The starting design was a nanobody modelled against an aldehyde-activating protein from Pseudomonadota.

Target: MRETYEGGCHCGALRYRVQGPLADVAHCHCSVCRRVSGGLLVTWATLPCTDFQWLSGTPQCYDSSPSCVRYFCSRCGAHLALSTDLSPETIDITVTSLDEPERVVPKKHIWTSNRLPWLHLDEHLPGEAEETL

Starting nanobody: QVQLQESGGGLVQAGGSLRLSCAVSGSISNPNFLDWYRQAPGKQRELVASLRKSGTTYYADSVKGRFTITRDNAKNTVYLQMNSLKPEDTAVYYCHAKGIDIEVTGYIYNYWGQGTQVTVSS

Co-folded model of the target and the binder:
Amino acid sequence: MRETYEGGCHCGALRYRVQGPLADVAHCHCSVCRRVSGGLLVTWATLPCTDFQWLSGTPQCYDSSPSCVRYFCSRCGAHLALSTDLSPETIDITVTSLDEPERVVPKKHIWTSNRLPWLHLDEHLPGEAEETL
Amino acid sequence: QVQLQESGGGLVQAGGSLRLSCAVSGSISNPNFLDWYRQAPGKQRELVASLRKSGTTYYADSVKGRFTITRDNAKNTVYLQMNSLKPEDTAVYYCHAKGIDIEVTGYIYNYWGQGTQVTVSS
Repeated sequence: MRETYEGGCHCGALRYRVQGPLADVAHCHCSVCRRVSGGLLVTWATLPCTDFQWLSGTPQCYDSSPSCVRYFCSRCGAHLALSTDLSPETIDITVTSLDEPERVVPKKHIWTSNRLPWLHLDEHLPGEAEETL
Repeated sequence: QVQLQESGGGLVQAGGSLRLSCAVSGSISNPNFLDWYRQAPGKQRELVASLRKSGTTYYADSVKGRFTITRDNAKNTVYLQMNSLKPEDTAVYYCHAKGIDIEVTGYIYNYWGQGTQVTVSS
């Protein structure tokens, strides 16, 4: 039986469902992730688009880079997902937007060349200076 | 359902121009991505140009300034104008659409065309 996860924004206007497992998980330190989220990094789970379904609400879209569109809640600002033409058959979700984010285990850091120098990292995870696709 | 059909490929001399067309049959109201990709023999498929839901366009560095993506909503057709063609532009070019089926299923759709060959001779 495949694992099912649900998540959404803070205010409840946007809800989604994903079919697991969620094994492709990374901490992204890139400056765009930091600025759009207001956080120190964003933890992404990457999964096939066929395993992802919006349940309610219509996400607001932001063209954040040449290859990326980001999805967020226009009511509360929560950043939920990212699509990229560099990997057209996948979608990334923010692990912190899951109802149970503790069920997901990060495997690596990406864009460590952009990390905030005062942020203490989990040194047991491998790091990539940029992103290997 | 939805089908994407490319046309306009062919053989052209270096420095020449071609216009690719992608006819969209079926209903796609406002995809997040309307793209052209290309794949040369023995290489990975790469994004060439994208037209976003907002109307913003994106181009790969290798084609910027030479290629232009446009859409004719009346004809439900996406175009790629390719100028100043180089032998390195030789590839099969694919039309692609990605978006959310928000009103019916909530699933993400990805539609691909069959491809059209572009060959640029030196």

Both chains are numbered sequentially, without an antibody numbering scheme, and residues belong to the binder unless marked as the target's. All structures and binding effects here were predicted, not measured.

CDR3 lay along the target's strand, with G106 making a backbone hydrogen bond to target W54 and I108 resting against target C49, F52 and I91. CDR1 met target V69 and Y71, CDR2 engaged target D63 and P66, and framework residues touched target D85, P88 and E89.

## Step 1: K98Y

As far as predicted binding went, K98Y was detrimental and was dropped. In CDR3, K98 had hydrogen-bonded to the backbone of target P88 and T90, whereas the variant could not be placed reliably. Lysine's flexible, amine-tipped chain probably reached those carbonyls in a way a rigid ring could not.

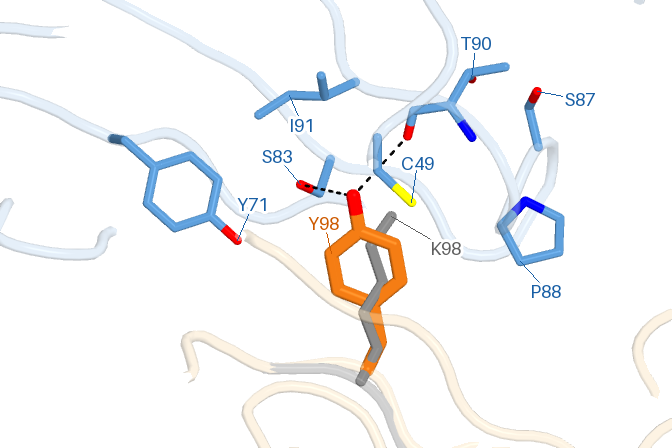
K98Y is shown near target P88 and T90, with the old side chain gray, the new one orange and target residues blue. In every panel, a dashed line is a polar contact in that particular model; the text goes by what most predictions agree on, which may be fewer bonds.

## Step 2: F33Q + I108Y

Per the model, F33Q + I108Y probably impaired recognition, and neither edit was kept. F33 in CDR1 had lain against target V69, S83 and D85, while I108 occupied a largely hydrophobic patch. No dependable pose emerged. Added polarity at 33 or added bulk at 108 could have been responsible.

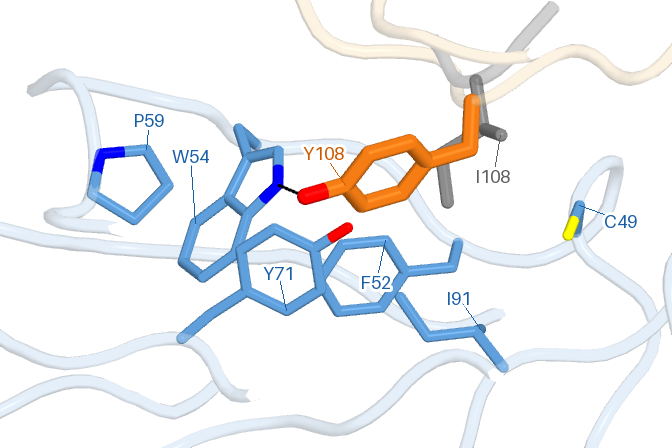
I108Y is shown with target C49, F52 and I91.

## Step 3: T57A

With T57A, computed binding improved, making this the best design so far. Neither side chain at this CDR2 position touched the target consistently. Elsewhere, S54 lost its hydrogen bond to target D63 and Y107 lost contact with target F52, so the contacts did not explain the gain.

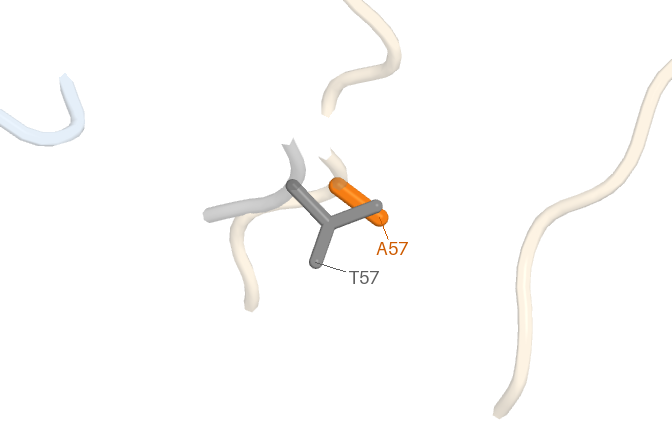
T57A is shown, with no target residue close enough to draw.

## Step 4: K98Y

For predicted binding, K98Y on the T57A background was strongly detrimental and was discarded. A pose anchored by lysine's bonds to target P88 and T90 again gave way to an uncertain one.

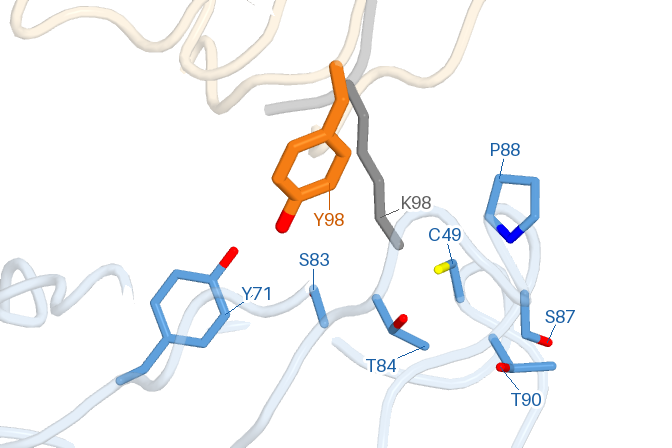
K98Y, laid onto the earlier design's pose, is shown near target P88 and T90.

## Step 5: K98Y + I108V

The model suggested that K98Y + I108V severely impaired recognition, and the pair was dropped. Valine offered less surface for target C49, F52 and I91, but no trustworthy pose showed its effect. Since K98Y alone had done comparable harm, I108V could not be judged.

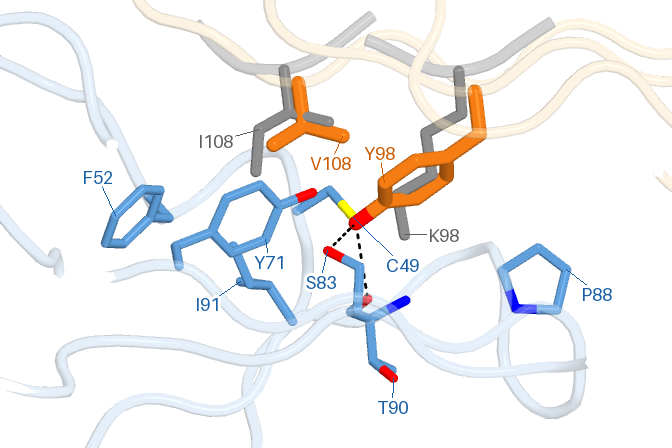
K98Y + I108V is shown with target C49, F52, P88, T90 and I91.

## Step 6: Y107R

Y107R improved computed binding and joined T57A in the best design so far. In CDR3, arginine preserved tyrosine's contact with target Q53 and added a hydrogen bond to the backbone of target T50. Its long reach and hydrogen-bond donors may explain the gain.

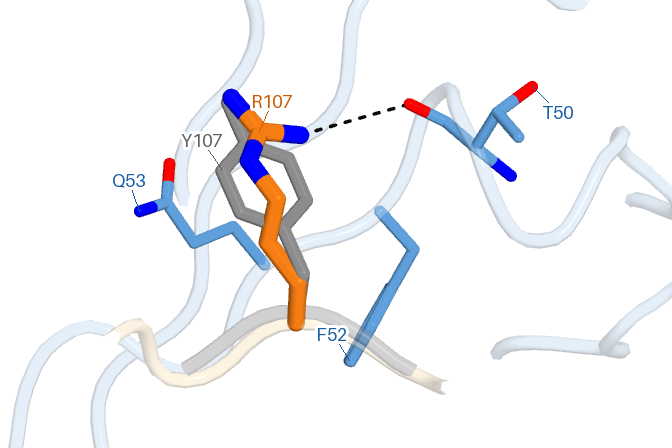
Y107R is shown beside target T50, F52 and Q53.

## Step 7: D35G + R52T

In terms of predicted binding, D35G + R52T was neutral and was not adopted. Glycine removed a CDR1 negative charge close to target D85. In CDR2, threonine hydrogen-bonded to target D63 but gave up arginine's salt bridges to target D63 and D85 and its contacts with target S65, P66 and V69.

Meanwhile, F33 gained target S67 and C68, and Y37 gained target P88. These additions and the relief of repulsion may have offset the losses.

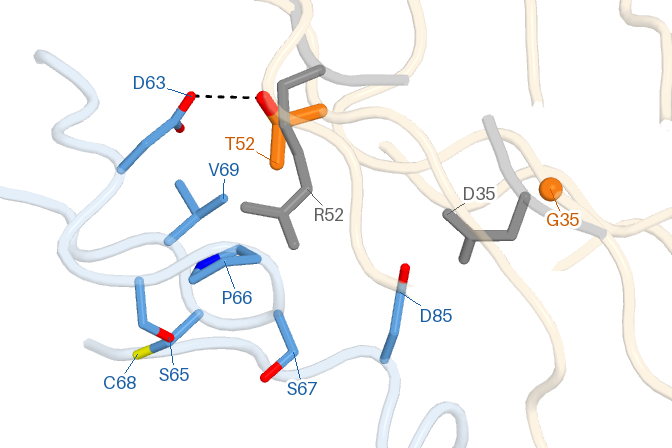
D35G + R52T is shown with target D63, S65, P66 and D85.

## Step 8: N32Q + R52T

According to the model, N32Q + R52T probably damaged recognition badly, and it was set aside. N32 in CDR1 had touched target Y71, but the variant's placement was unresolved. Glutamine may have fitted poorly, or losing arginine may have cost more with D35 still facing target D85.

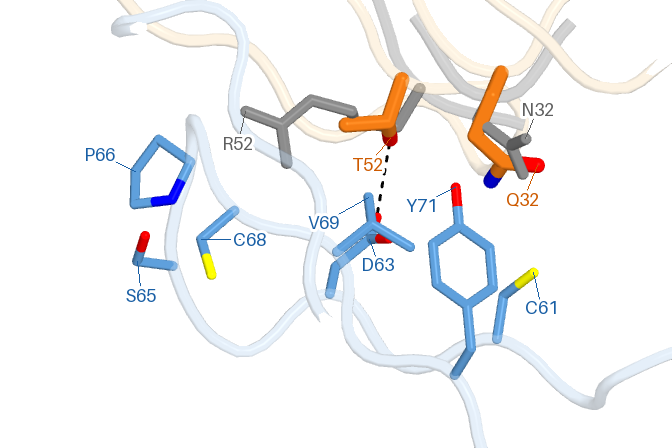
N32Q + R52T is shown with target D63, V69 and Y71.

## Step 9: F33M + K98N

Under F33M + K98N, computed binding deteriorated sharply, so neither edit stayed. No reliable pose was found. Methionine lacked the flat ring that had met target V69, S83 and D85, and asparagine was perhaps too short to reach target P88 and T90. Their effects could not be separated.

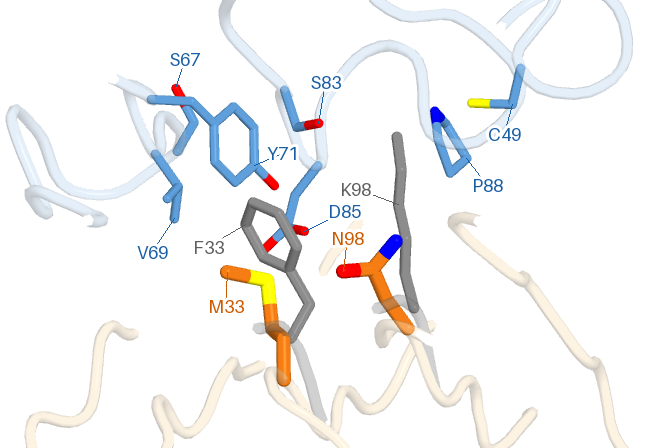
F33M + K98N, laid onto the earlier design's pose, is shown with target V69, D85 and P88.

## Step 10: K53G

As for predicted binding, K53G was neutral and was not carried forward. This CDR2 lysine had only grazed target C61, and glycine made no consistent contact, although R52 gained target S67. The side chain apparently contributed little.

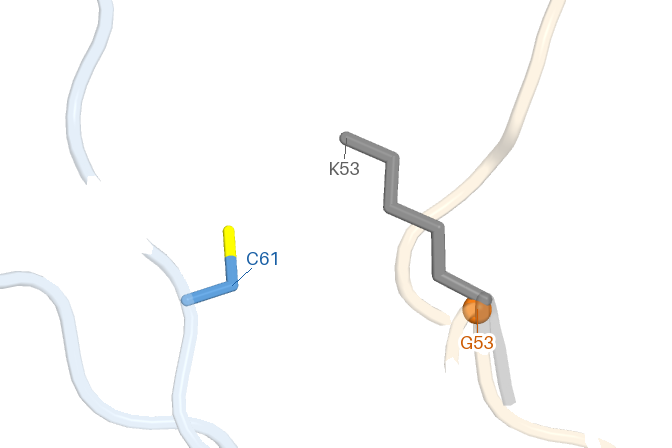
K53G is shown near target C61.

## Step 11: Y58L + G106L

Per the model, Y58L + G106L greatly impaired recognition, and both edits were dropped. Y58 in CDR2 had rested against target S65 and P66, and G106 had paired with the backbone of target W54. The variant's position was uncertain. Losing the ring or crowding the backbone pairing could each have hurt.

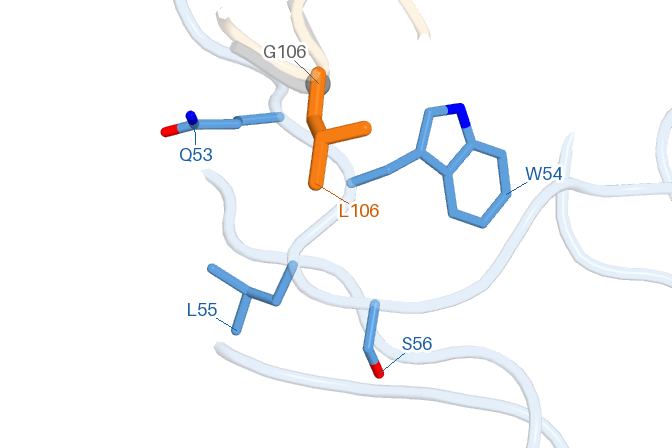
G106L is shown beside target Q53, W54 and L55.

## Step 12: N32I + S50G

N32I + S50G improved computed binding over the best design so far, and both edits were kept. Where asparagine had touched only target Y71, isoleucine also reached target C61 and V69, a plausible hydrophobic match. In CDR2, glycine gave up serine's hydrogen bond to target D85 and merely brushed that residue.

Around them, D35, Y37 and L47 gained contact with target D85, P88 and L86, respectively. R52 lost its salt bridge to target D63 and its contact with target V69, and N110 lost its bond to target P88. The interface seemed to resettle, and neither edit could be credited alone.

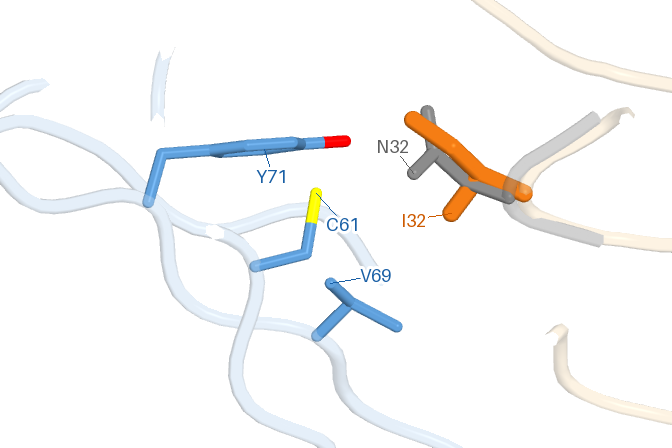
N32I is shown with target C61, V69 and Y71.

## Step 13: A57T + R107Y

For predicted binding, A57T + R107Y was beneficial, and the best design so far took back both original residues. Position 57 still only skimmed target P66, and position 107 still met target Q53. I100 gained target P59, while T56 lost target P66.

These small shifts did not clearly explain the result. However, R107 had already lost its bond to target T50, so its earlier advantage may have depended on the background.

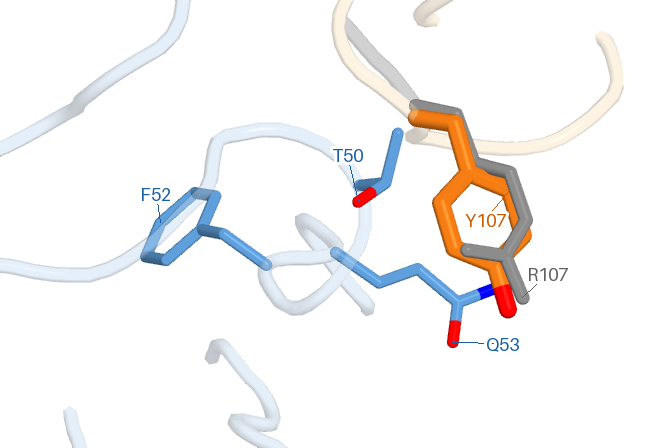
R107Y is shown beside target T50, F52 and Q53.

## Step 14: Y58Q

The model indicated that Y58Q probably impaired recognition, so tyrosine stayed. Glutamine still touched target P66 and S67, but L47 lost target L86. An aromatic face likely suited the proline ring better than a flexible amide did.

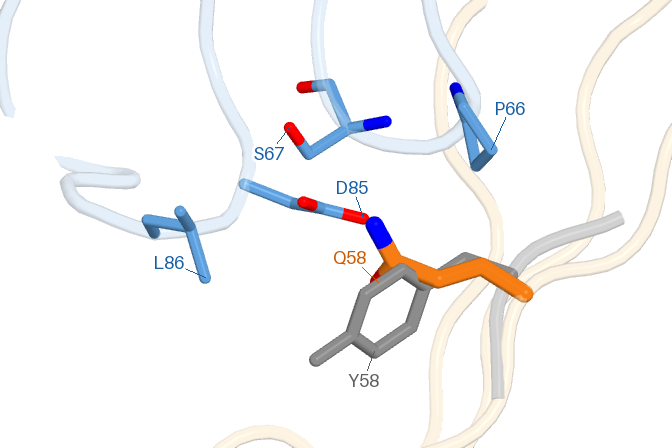
Y58Q is shown with target P66, S67, D85 and L86.

## Step 15: F33D

With F33D, computed binding deteriorated steeply, and the edit was discarded. Phenylalanine had covered target V69, S83, T84 and D85, whereas aspartate lost that packing and put a negative charge near target D85. I32 also lost target C61, I100 lost target P59, and K98 lost its bond to target T90. Lost packing and repulsion probably both contributed.

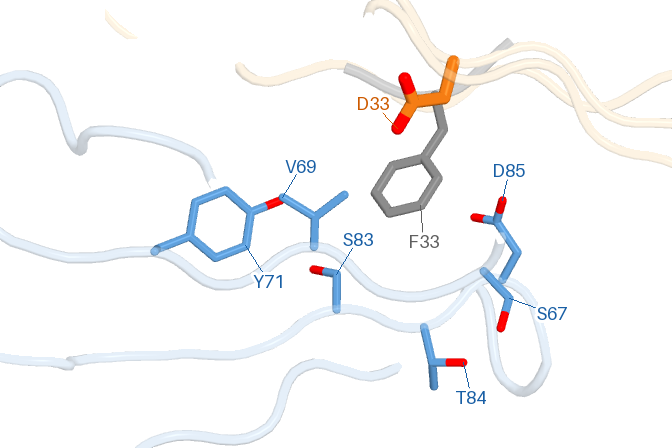
F33D is shown with target V69, S83, T84 and D85.

## The resulting design

The overall best came from step 13 and differed from the start only by N32I + S50G. Its interface was confidently modelled, and its predicted binding was far better.

Final nanobody: QVQLQESGGGLVQAGGSLRLSCAVSGSISNPIFLDWYRQAPGKQRELVAGLRKSGTTYYADSVKGRFTITRDNAKNTVYLQMNSLKPEDTAVYYCHAKGIDIEVTGYIYNYWGQGTQVTVSS

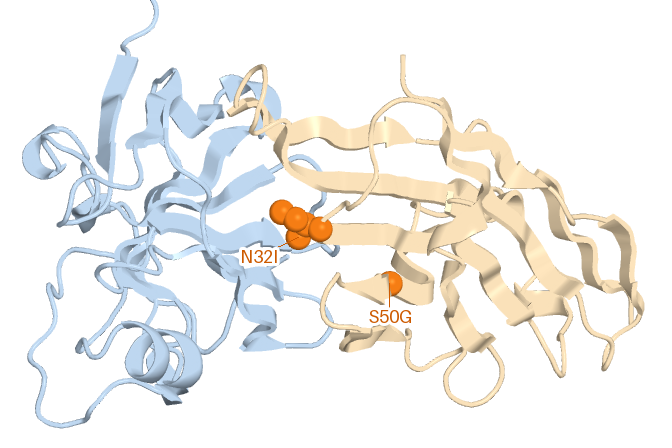
The final complex is shown with the target pale blue, the binder pale orange and side chains differing from the start as orange spheres.

## What the target wants

The predictions favored aromatic F33 over target V69 and S83–D85, aromatic Y58 against target P66, and a long donor, K98, reaching the backbone of target P88 and T90. They also favored hydrophobic I32 against target C61, V69 and Y71, together with glycine at 50.

The favored designs retained R52 near target D63 and D85, G106 along target W54, and I108 against target C49, F52 and I91, though none was tested alone. Position 53 tolerated glycine, and preferences at 57 and 107 appeared to depend on context.

The clearest things to avoid, by these predictions, were tyrosine at 98, glutamine at 58, and an acidic side chain at 33 beside target D85.